# Tuning a minibinder against translation elongation factor P

The target is translation elongation factor P: MLNFTTDISKIGGWLTETEARFLYGCAKKLSQDSLIIEIGSWKGRSTICFGKGAKDGNGAKIYAIDPHTGSSEQRRWYGKVNTYDEFIKNIKTADVDKYIVPIRKTSVDAAKEFRWLVDFVFIDGAHEYEFVKKDYDSWFPKLKSGGIIAFHDCWHAPGVHFLTAIILLTSSRVRLPKLIDTLTVMEKVEKNTAGERIGNLTFIIYRLLFGWIGTLKMDYTGTVK

The starting binder is: MTREERRAAYLRLYFEQRVPQFIIEIAIAILAVSGSSDLDKFIDEAAKYIKKYEEKFEKLRRQ

The predicted pose of the binder on its target:
Amino acid sequence: MLNFTTDISKIGGWLTETEARFLYGCAKKLSQDSLIIEIGSWKGRSTICFGKGAKDGNGAKIYAIDPHTGSSEQRRWYGKVNTYDEFIKNIKTADVDKYIVPIRKTSVDAAKEFRWLVDFVFIDGAHEYEFVKKDYDSWFPKLKSGGIIAFHDCWHAPGVHFLTAIILLTSSRVRLPKLIDTLTVMEKVEKNTAGERIGNLTFIIYRLLFGWIGTLKMDYTGTVK
Amino acid sequence: MTREERRAAYLRLYFEQRVPQFIIEIAIAILAVSGSSDLDKFIDEAAKYIKKYEEKFEKLRRQ
Repeated sequence: MLNFTTDISKIGGWLTETEARFLYGCAKKLSQDSLIIEIGSWKGRSTICFGKGAKDGNGAKIYAIDPHTGSSEQRRWYGKVNTYDEFIKNIKTADVDKYIVPIRKTSVDAAKEFRWLVDFVFIDGAHEYEFVKKDYDSWFPKLKSGGIIAFHDCWHAPGVHFLTAIILLTSSRVRLPKLIDTLTVMEKVEKNTAGERIGNLTFIIYRLLFGWIGTLKMDYTGTVK
Repeated sequence: MTREERRAAYLRLYFEQRVPQFIIEIAIAILAVSGSSDLDKFIDEAAKYIKKYEEKFEKLRRQ
């Protein structure tokens, strides 16, 4: 077990230890010139996973995209929300702030101004289907061929689960799907093969049969803290 | 709600939602393979079904 996962356990948000290790490992493997897009930073829990990976690895850069004003759901229940100061405090306390570029915009607005191709896209913004679809439509075109896209919270976020199913069932641009607890992870390609399309279909069956096991690993107390 | 009760409630809602969604996914696969012009319309209608469960999961998260 990596010591950083204990360090992030006090930061609010939903992320299993297995998911945290995966995000860390992805960032650690990437090169100094590699770019990671994180959509939905909140208080920085996943951001620190990427930042620790970059620090222990080769110094990949993380663009952390979040207006820090909460989702429409959060505003309905809590009123005005501002997580930016806490986010900044958390990444500095973790000593990873030099690898992280915060962008205080919506995912769509940030995409209009972002001009680089990227190596990794992590989608963890608003979980309703209409919003996760906008995140995907905005950022998938900027992902390099061979790059990785990961979607968080596929099990108690039916919109995310549905979007990822549509992508796997209909797209020629993704292959090698993987399930990491509540993450659905895919590789972008220019055109998948018939074998890769079959692999995408078999993953849908696999996720139906075994995806519920990941729900047993979730910390169901996190919504109250 | 206790941790065990909350886990049970999430798991129950998971299966309640996923089984009909799998049938929808089969239909999507058939429409896609056949090149049907109805694919996008079918997806739009299915999204309404998904929205119902988004609301149910949101309610459960608040308990």

All structures and binding effects described here are computed predictions, not measurements.

## Along the first helix

The first design makes the changes L11R/A32D. The binder's Leu11 rests against target Trp212, while its Ala32 only grazes target Leu169 and Thr170. Following L11R/A32D, the binder is predicted to bind much less tightly. Arg11 hardly reaches the tryptophan, and Asp32 meets the threonine and forms a salt bridge with target Arg197. Placing a charge beside a nonpolar patch may cost more than that bridge returns. The starting binder remains the current lead.

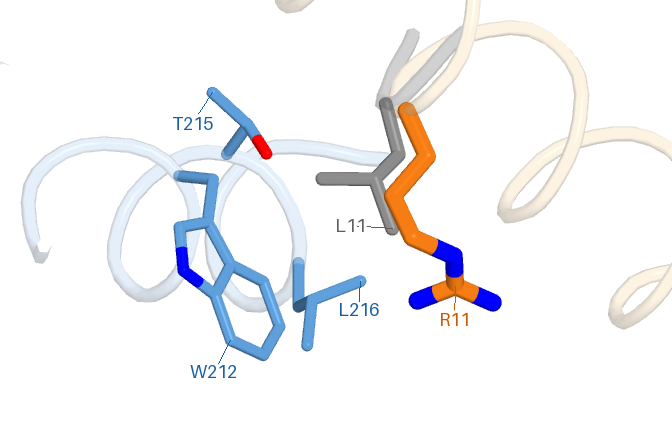
L11R near target Trp212 and Leu216, with the old side chain gray, the new one orange and target residues blue. The close-ups each come from a single predicted structure, whose polar contacts are dashed; some don't hold up in repeat predictions, and the text doesn't count them.

R18L/E25L replaces binder Arg18, which hydrogen-bonds to target His161, and binder Glu25, which lies against target Ala165 and Leu169. The model suggests that this leaves affinity about where it was. Leu18 now touches target Leu208, and Leu25 adds target Phe162 to its position's partners. Nonpolar contact plausibly offsets the lost hydrogen bond, and neither change is kept.

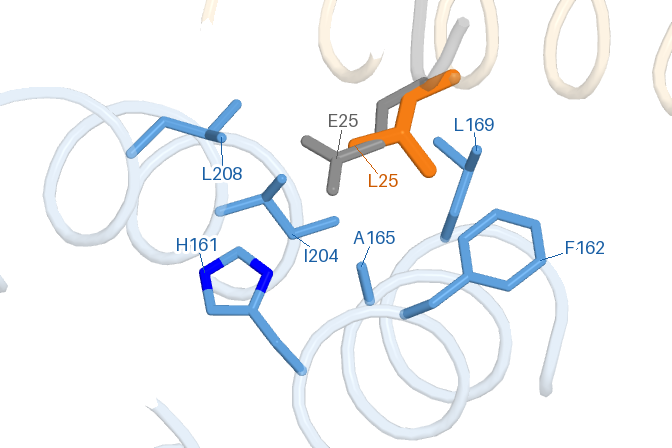
E25L among target Phe162, Ala165 and Leu169.

## The second helix and the target's loops

E54K/E58V removes two binder acids. Glu54 hydrogen-bonds to the backbone of target Tyr129 and Gly159, and Glu58 pairs with target Arg76. The predicted affinity of this variant, set against the current lead, comes out far behind. Lys54 gains a salt bridge with target Glu128 but makes neither backbone bond, and Val58 has no lasting contact. A carboxylate can accept hydrogen bonds from backbone amides and lysine cannot, which may explain the loss.

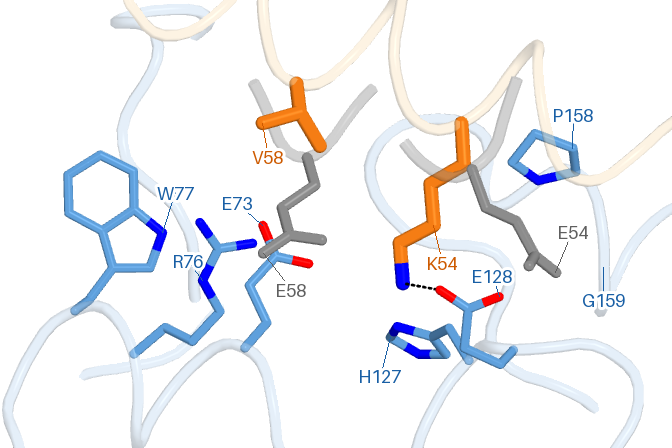
E54K/E58V with target Arg76, Glu128 and Gly159.

L39N/E54D shortens that same Glu54 and replaces binder Leu39, which just brushes target Thr170. With these changes, the binder is expected to hold the target far more weakly. Asn39 stays peripheral, while Asp54 keeps the bond to target Gly159 but loses the one to target Tyr129. Reach therefore seems to matter as well as charge, although Asn39 could contribute.

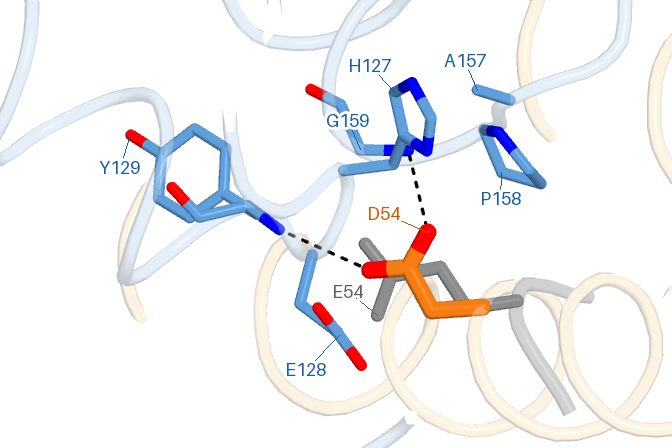
E54D beside target Tyr129, Pro158 and Gly159.

In R6K/F57Y, the outgoing Arg6 bonds to the backbone of target Tyr220, and Phe57 sits against target His156 and Pro158. Modelling leaves affinity roughly unchanged, and the current lead stands. Both replacements preserve these contacts, as similar side chains often do. Binder Glu54 loses its bond to target Gly159, so that bond alone appears dispensable here.

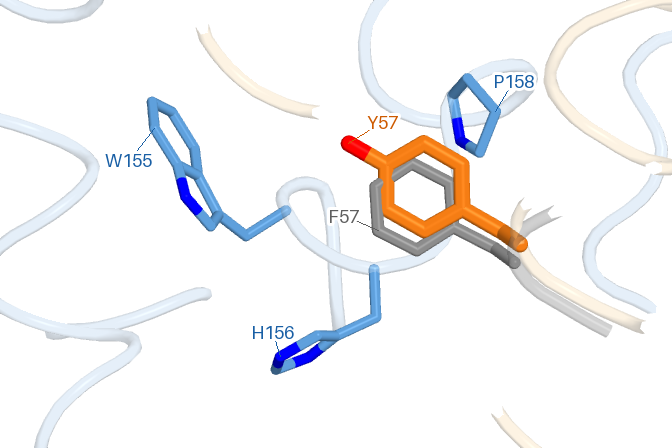
F57Y next to target His156 and Pro158.

## Across both helices

E25S/R62I trims binder Glu25, the neighbor of target Ala165 and Leu169, and replaces binder Arg62, which leans on target Trp77. In computed affinity, the variant comes out about even with the current lead and is set aside. Ser25 makes only glancing contact and Ile62 none that persists, suggesting that neither original contact is essential in this binder.

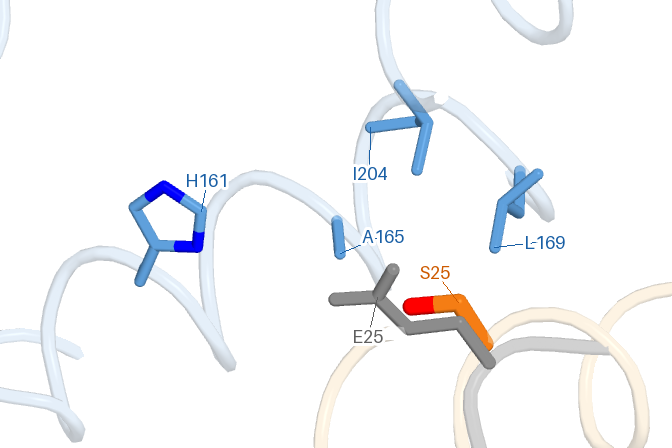
E25S near target Ala165, Leu169 and Ile204.

Y14K/P20A changes binder Tyr14, which lies against target Trp155 and Trp212, and binder Pro20, which has no regular target partner. Following Y14K/P20A, the binder is predicted to bind more tightly, and it becomes the current lead. Lys14 hydrogen-bonds to the backbone of target Trp155 and His156, where carbonyl oxygens suit its ammonium group. Binder Glu25 also takes over from Arg18 in bonding to target His161. Removing a proline may steady the first helix, so either change could be responsible.

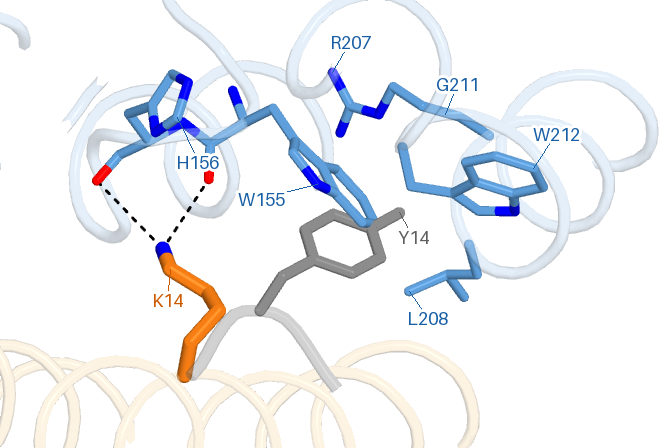
Y14K with target Trp155, His156 and Trp212.

I50W/R61S enlarges binder Ile50, seated against target Pro158 and Phe162, and shortens binder Arg61, which pairs with target Glu73 and touches target Trp77. The model suggests that affinity ends up much lower than before. Trp50 keeps only the proline contact, Ser61 loses touch with the target, and the binder shifts position. An oversized ring, the missing arginine or both could be the cause.

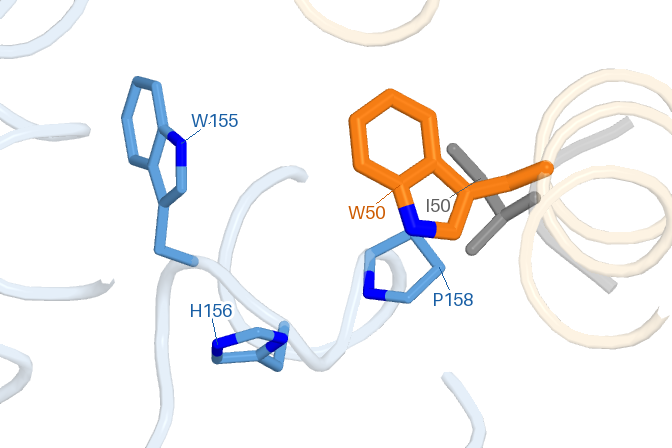
I50W near target Trp155, His156 and Pro158, with the old binder laid onto the new pose.

I26V/E58A alters binder Ile26, which skims target Ile205, and binder Glu58, the salt-bridge partner of target Arg76. Set against the current lead, its predicted affinity comes out about level, and the changes are dropped. Val26 makes no stable contact and Ala58 only grazes target Glu73. The bridge seems to add little, as is common where water competes for both charges.

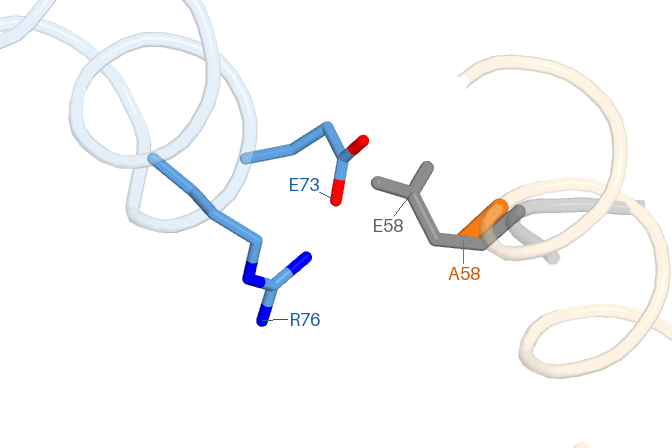
E58A beside target Glu73 and Arg76.

Next comes L11R/Q17E. In the current lead, Leu11 has no lasting target contact, and Gln17 rests on target Pro158. After these changes, the binder is expected to bind more tightly, making this the current lead. Arg11 still has no partner and Glu17 still meets the proline, so their own contacts do not explain the gain. The effect may be indirect, since binder Lys14, Arg18 and Gln21 gain packing against target Trp155, His161 and Phe162, respectively. Arg11 is evidently tolerated here, which casts suspicion on A32D in the first design.

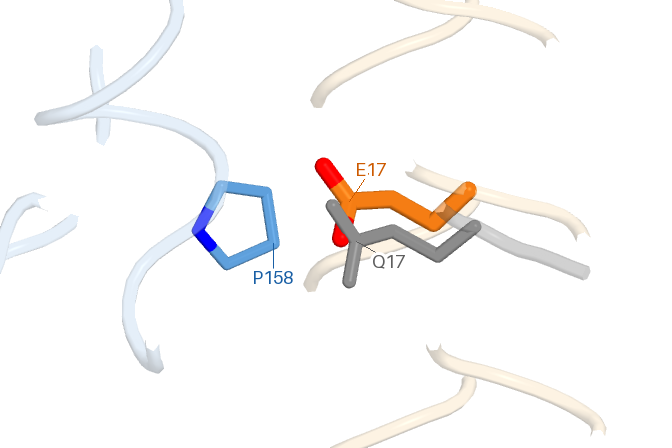
Q17E against target Pro158.

I50M/E58Q again changes the binder's isoleucine on target Pro158 and Phe162, and its glutamate paired with target Arg76. The model puts affinity far lower than before. Met50 touches only the phenylalanine, and Gln58 loses the bridge. Because alanine was tolerated at position 58, Met50 is the likelier cause: like tryptophan, it fails to span both of isoleucine's partners.

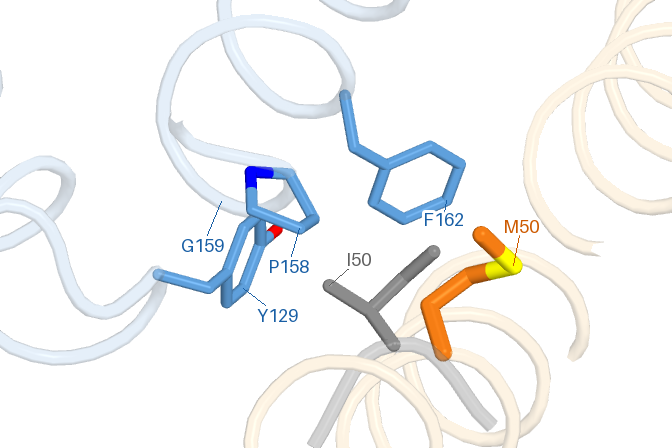
I50M with target Pro158 and Phe162.

## Around target Trp155 and His156

R6K/R18Y replaces binder Arg6, now against target Thr223, and binder Arg18, which bonds to the backbone of target Trp155 and touches target His161. The variant's modelled affinity comes out about even with the current lead, which is retained. Lys6 meets target Tyr220, while Tyr18 lies against target Trp155, Leu208 and Trp212 and bonds to the leucine's backbone. These gains may be offset by losses, including binder Lys14's bond to target His156.

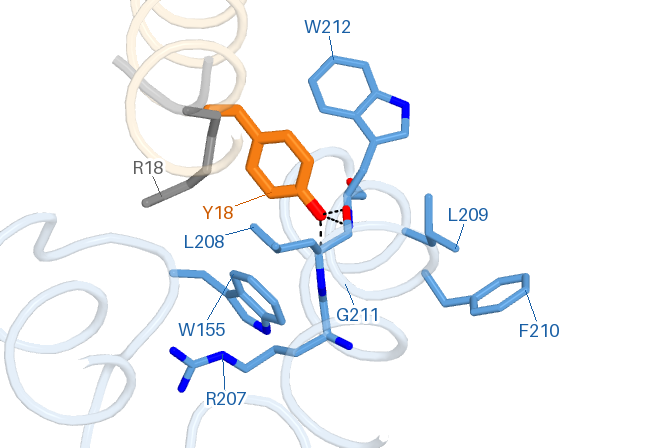
R18Y among target Trp155, Leu208 and Trp212.

K14R/E17D preserves both charges. Binder Lys14 bonds to the backbone of target Trp155 and His156, and binder Glu17 touches target Pro158. Following K14R/E17D, the binder is predicted to bind less tightly. All those contacts survive, so they offer no clear explanation. Arginine's bulk or aspartate's weaker preference for helices might be involved.

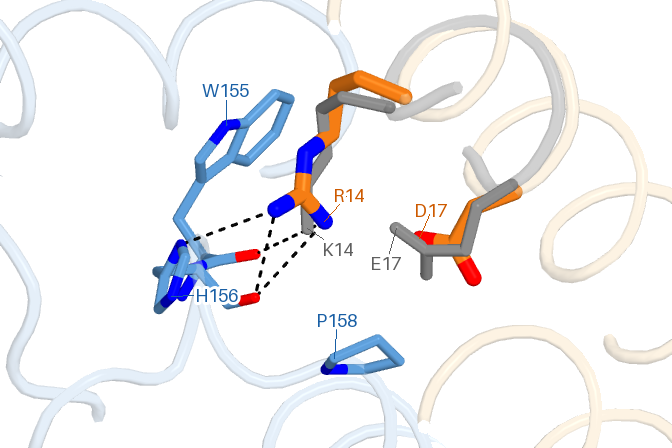
K14R/E17D with target Trp155, His156 and Pro158.

K14Y/E54S replaces two binder residues that grip target backbone, Lys14 at Trp155 and His156, and Glu54 at Tyr129 and Gly159. The model suggests that this leaves affinity lower than before. Tyr14 touches target His156 and bonds to the backbone of target Trp212, while Ser54 scarcely reaches the target. Losing the original hydrogen bonds is a likely reason, though the two effects cannot be separated.

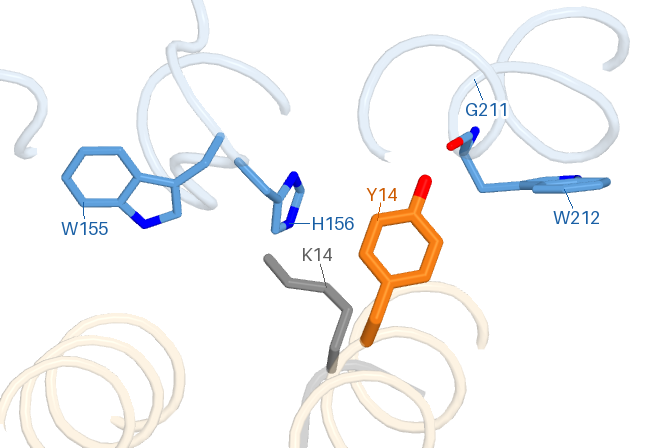
K14Y near target Trp155, His156 and Trp212.

R6T/K14F changes binder Arg6, beside target Thr223, together with the same backbone-bonding Lys14. Its predicted affinity falls behind that of the current lead. Thr6 has no consistent partner, and Phe14 lies against target Trp155, His156 and Thr215 but cannot donate hydrogen bonds. As with tyrosine, aromatic packing seems a poor substitute for lysine's bonds, although Thr6 may share the cost.

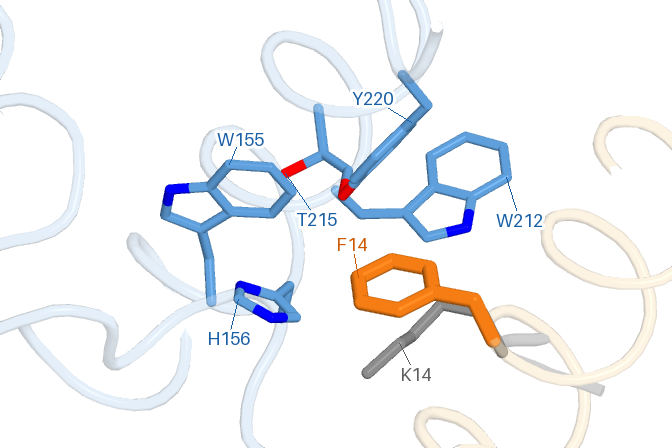
K14F against target Trp155, His156 and Thr215.

## The flanks of the interface

E25R/R61A alters binder Glu25, which bonds to target His161 and rests on target Ala165 and Leu169, and binder Arg61, which now touches target Trp77 and Gly222 and bonds to target Tyr220. With both changes, the binder is expected to bind far less tightly. Arg25 keeps the histidine bond but moves toward target Phe162 and Leu208, and Ala61 merely brushes the tryptophan. Lost packing at either site could account for the drop.

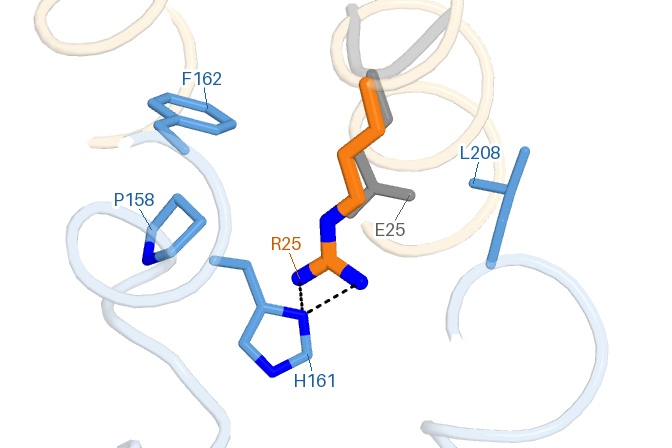
E25R near target His161, Phe162 and Leu208, with the old binder laid onto the new pose.

E54I/R61I replaces binder Glu54, bonded to target Tyr129 and Gly159, and binder Arg61, bonded to target Tyr220. Modelling leaves affinity lower than that of the current lead. Ile54 retains contact only with target Pro158, and Ile61 only with target Trp77. Nonpolar side chains apparently preserve some packing without making up for the hydrogen bonds.

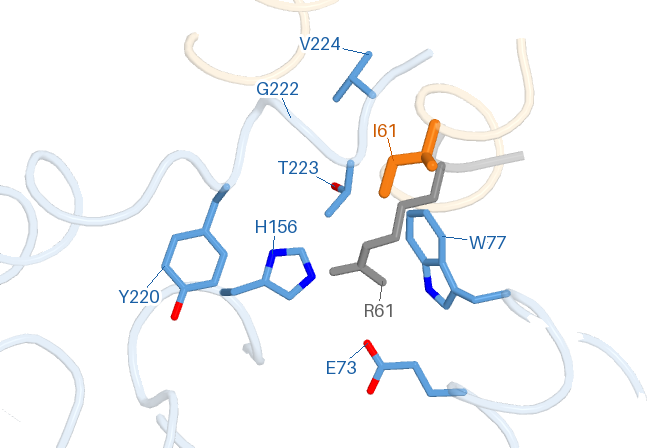
R61I with target Trp77, Tyr220 and Gly222.

E25P/A32V changes binder Glu25, the partner of target His161, and binder Ala32, at the edge of target Leu169 and Thr170. The computed affinity of this variant comes out far behind the current lead. Pro25 touches target Ala165 and Leu208 without bonding to the histidine, Val32 remains marginal, and binder Tyr10 and Lys14 lose hydrogen bonds. Since leucine and serine were tolerated at position 25 in the starting binder, distortion of the helix by proline is a plausible cause.

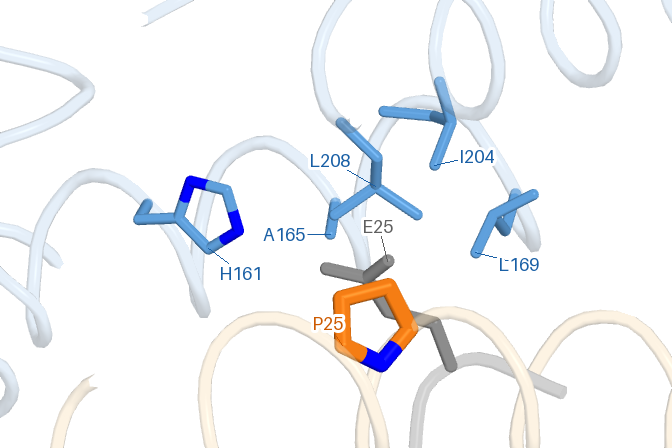
E25P beside target His161, Ala165 and Leu208.

## The interface as a whole

The best design carries L11R/Y14K/Q17E/P20A and is predicted to bind far more tightly than the starting binder, with a confidently modelled interface.

Its sequence is: MTREERRAAYRRLKFEERVAQFIIEIAIAILAVSGSSDLDKFIDEAAKYIKKYEEKFEKLRRQ

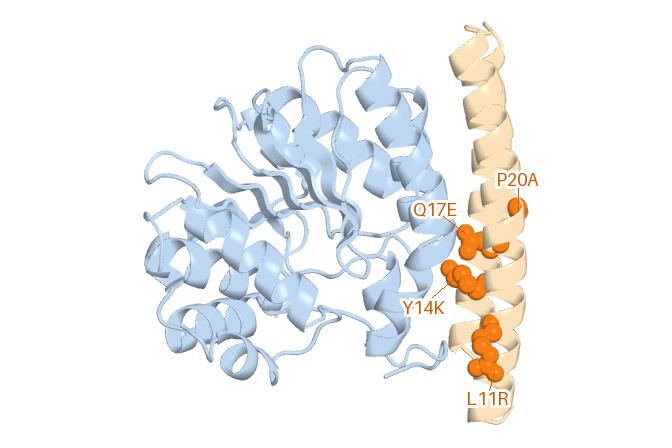
The final complex, with the target pale blue, the binder pale orange and side chains that differ from the start as orange spheres.

The predictions favor a binder that hydrogen-bonds to the backbone of the target's loops on either side of a snug nonpolar contact. That means lysine at position 14 for target Trp155 and His156, glutamate at 54 for target Tyr129 and Gly159, and isoleucine at 50 across target Pro158 and Phe162. They also favor keeping the long Arg61 near target Trp77 and Tyr220, along with binder Arg11, Glu17 and Ala20. Because the changes come in pairs, each individual preference is an inference.

Binder positions 6, 18, 26, 57, 58 and 62 appear more forgiving. The predictions argue against aromatics at 14, a bulkier or more flexible residue at 50, and a shorter, nonpolar or positive one at 54. They also discourage proline within the first helix, and possibly arginine at 25 and aspartate at 32.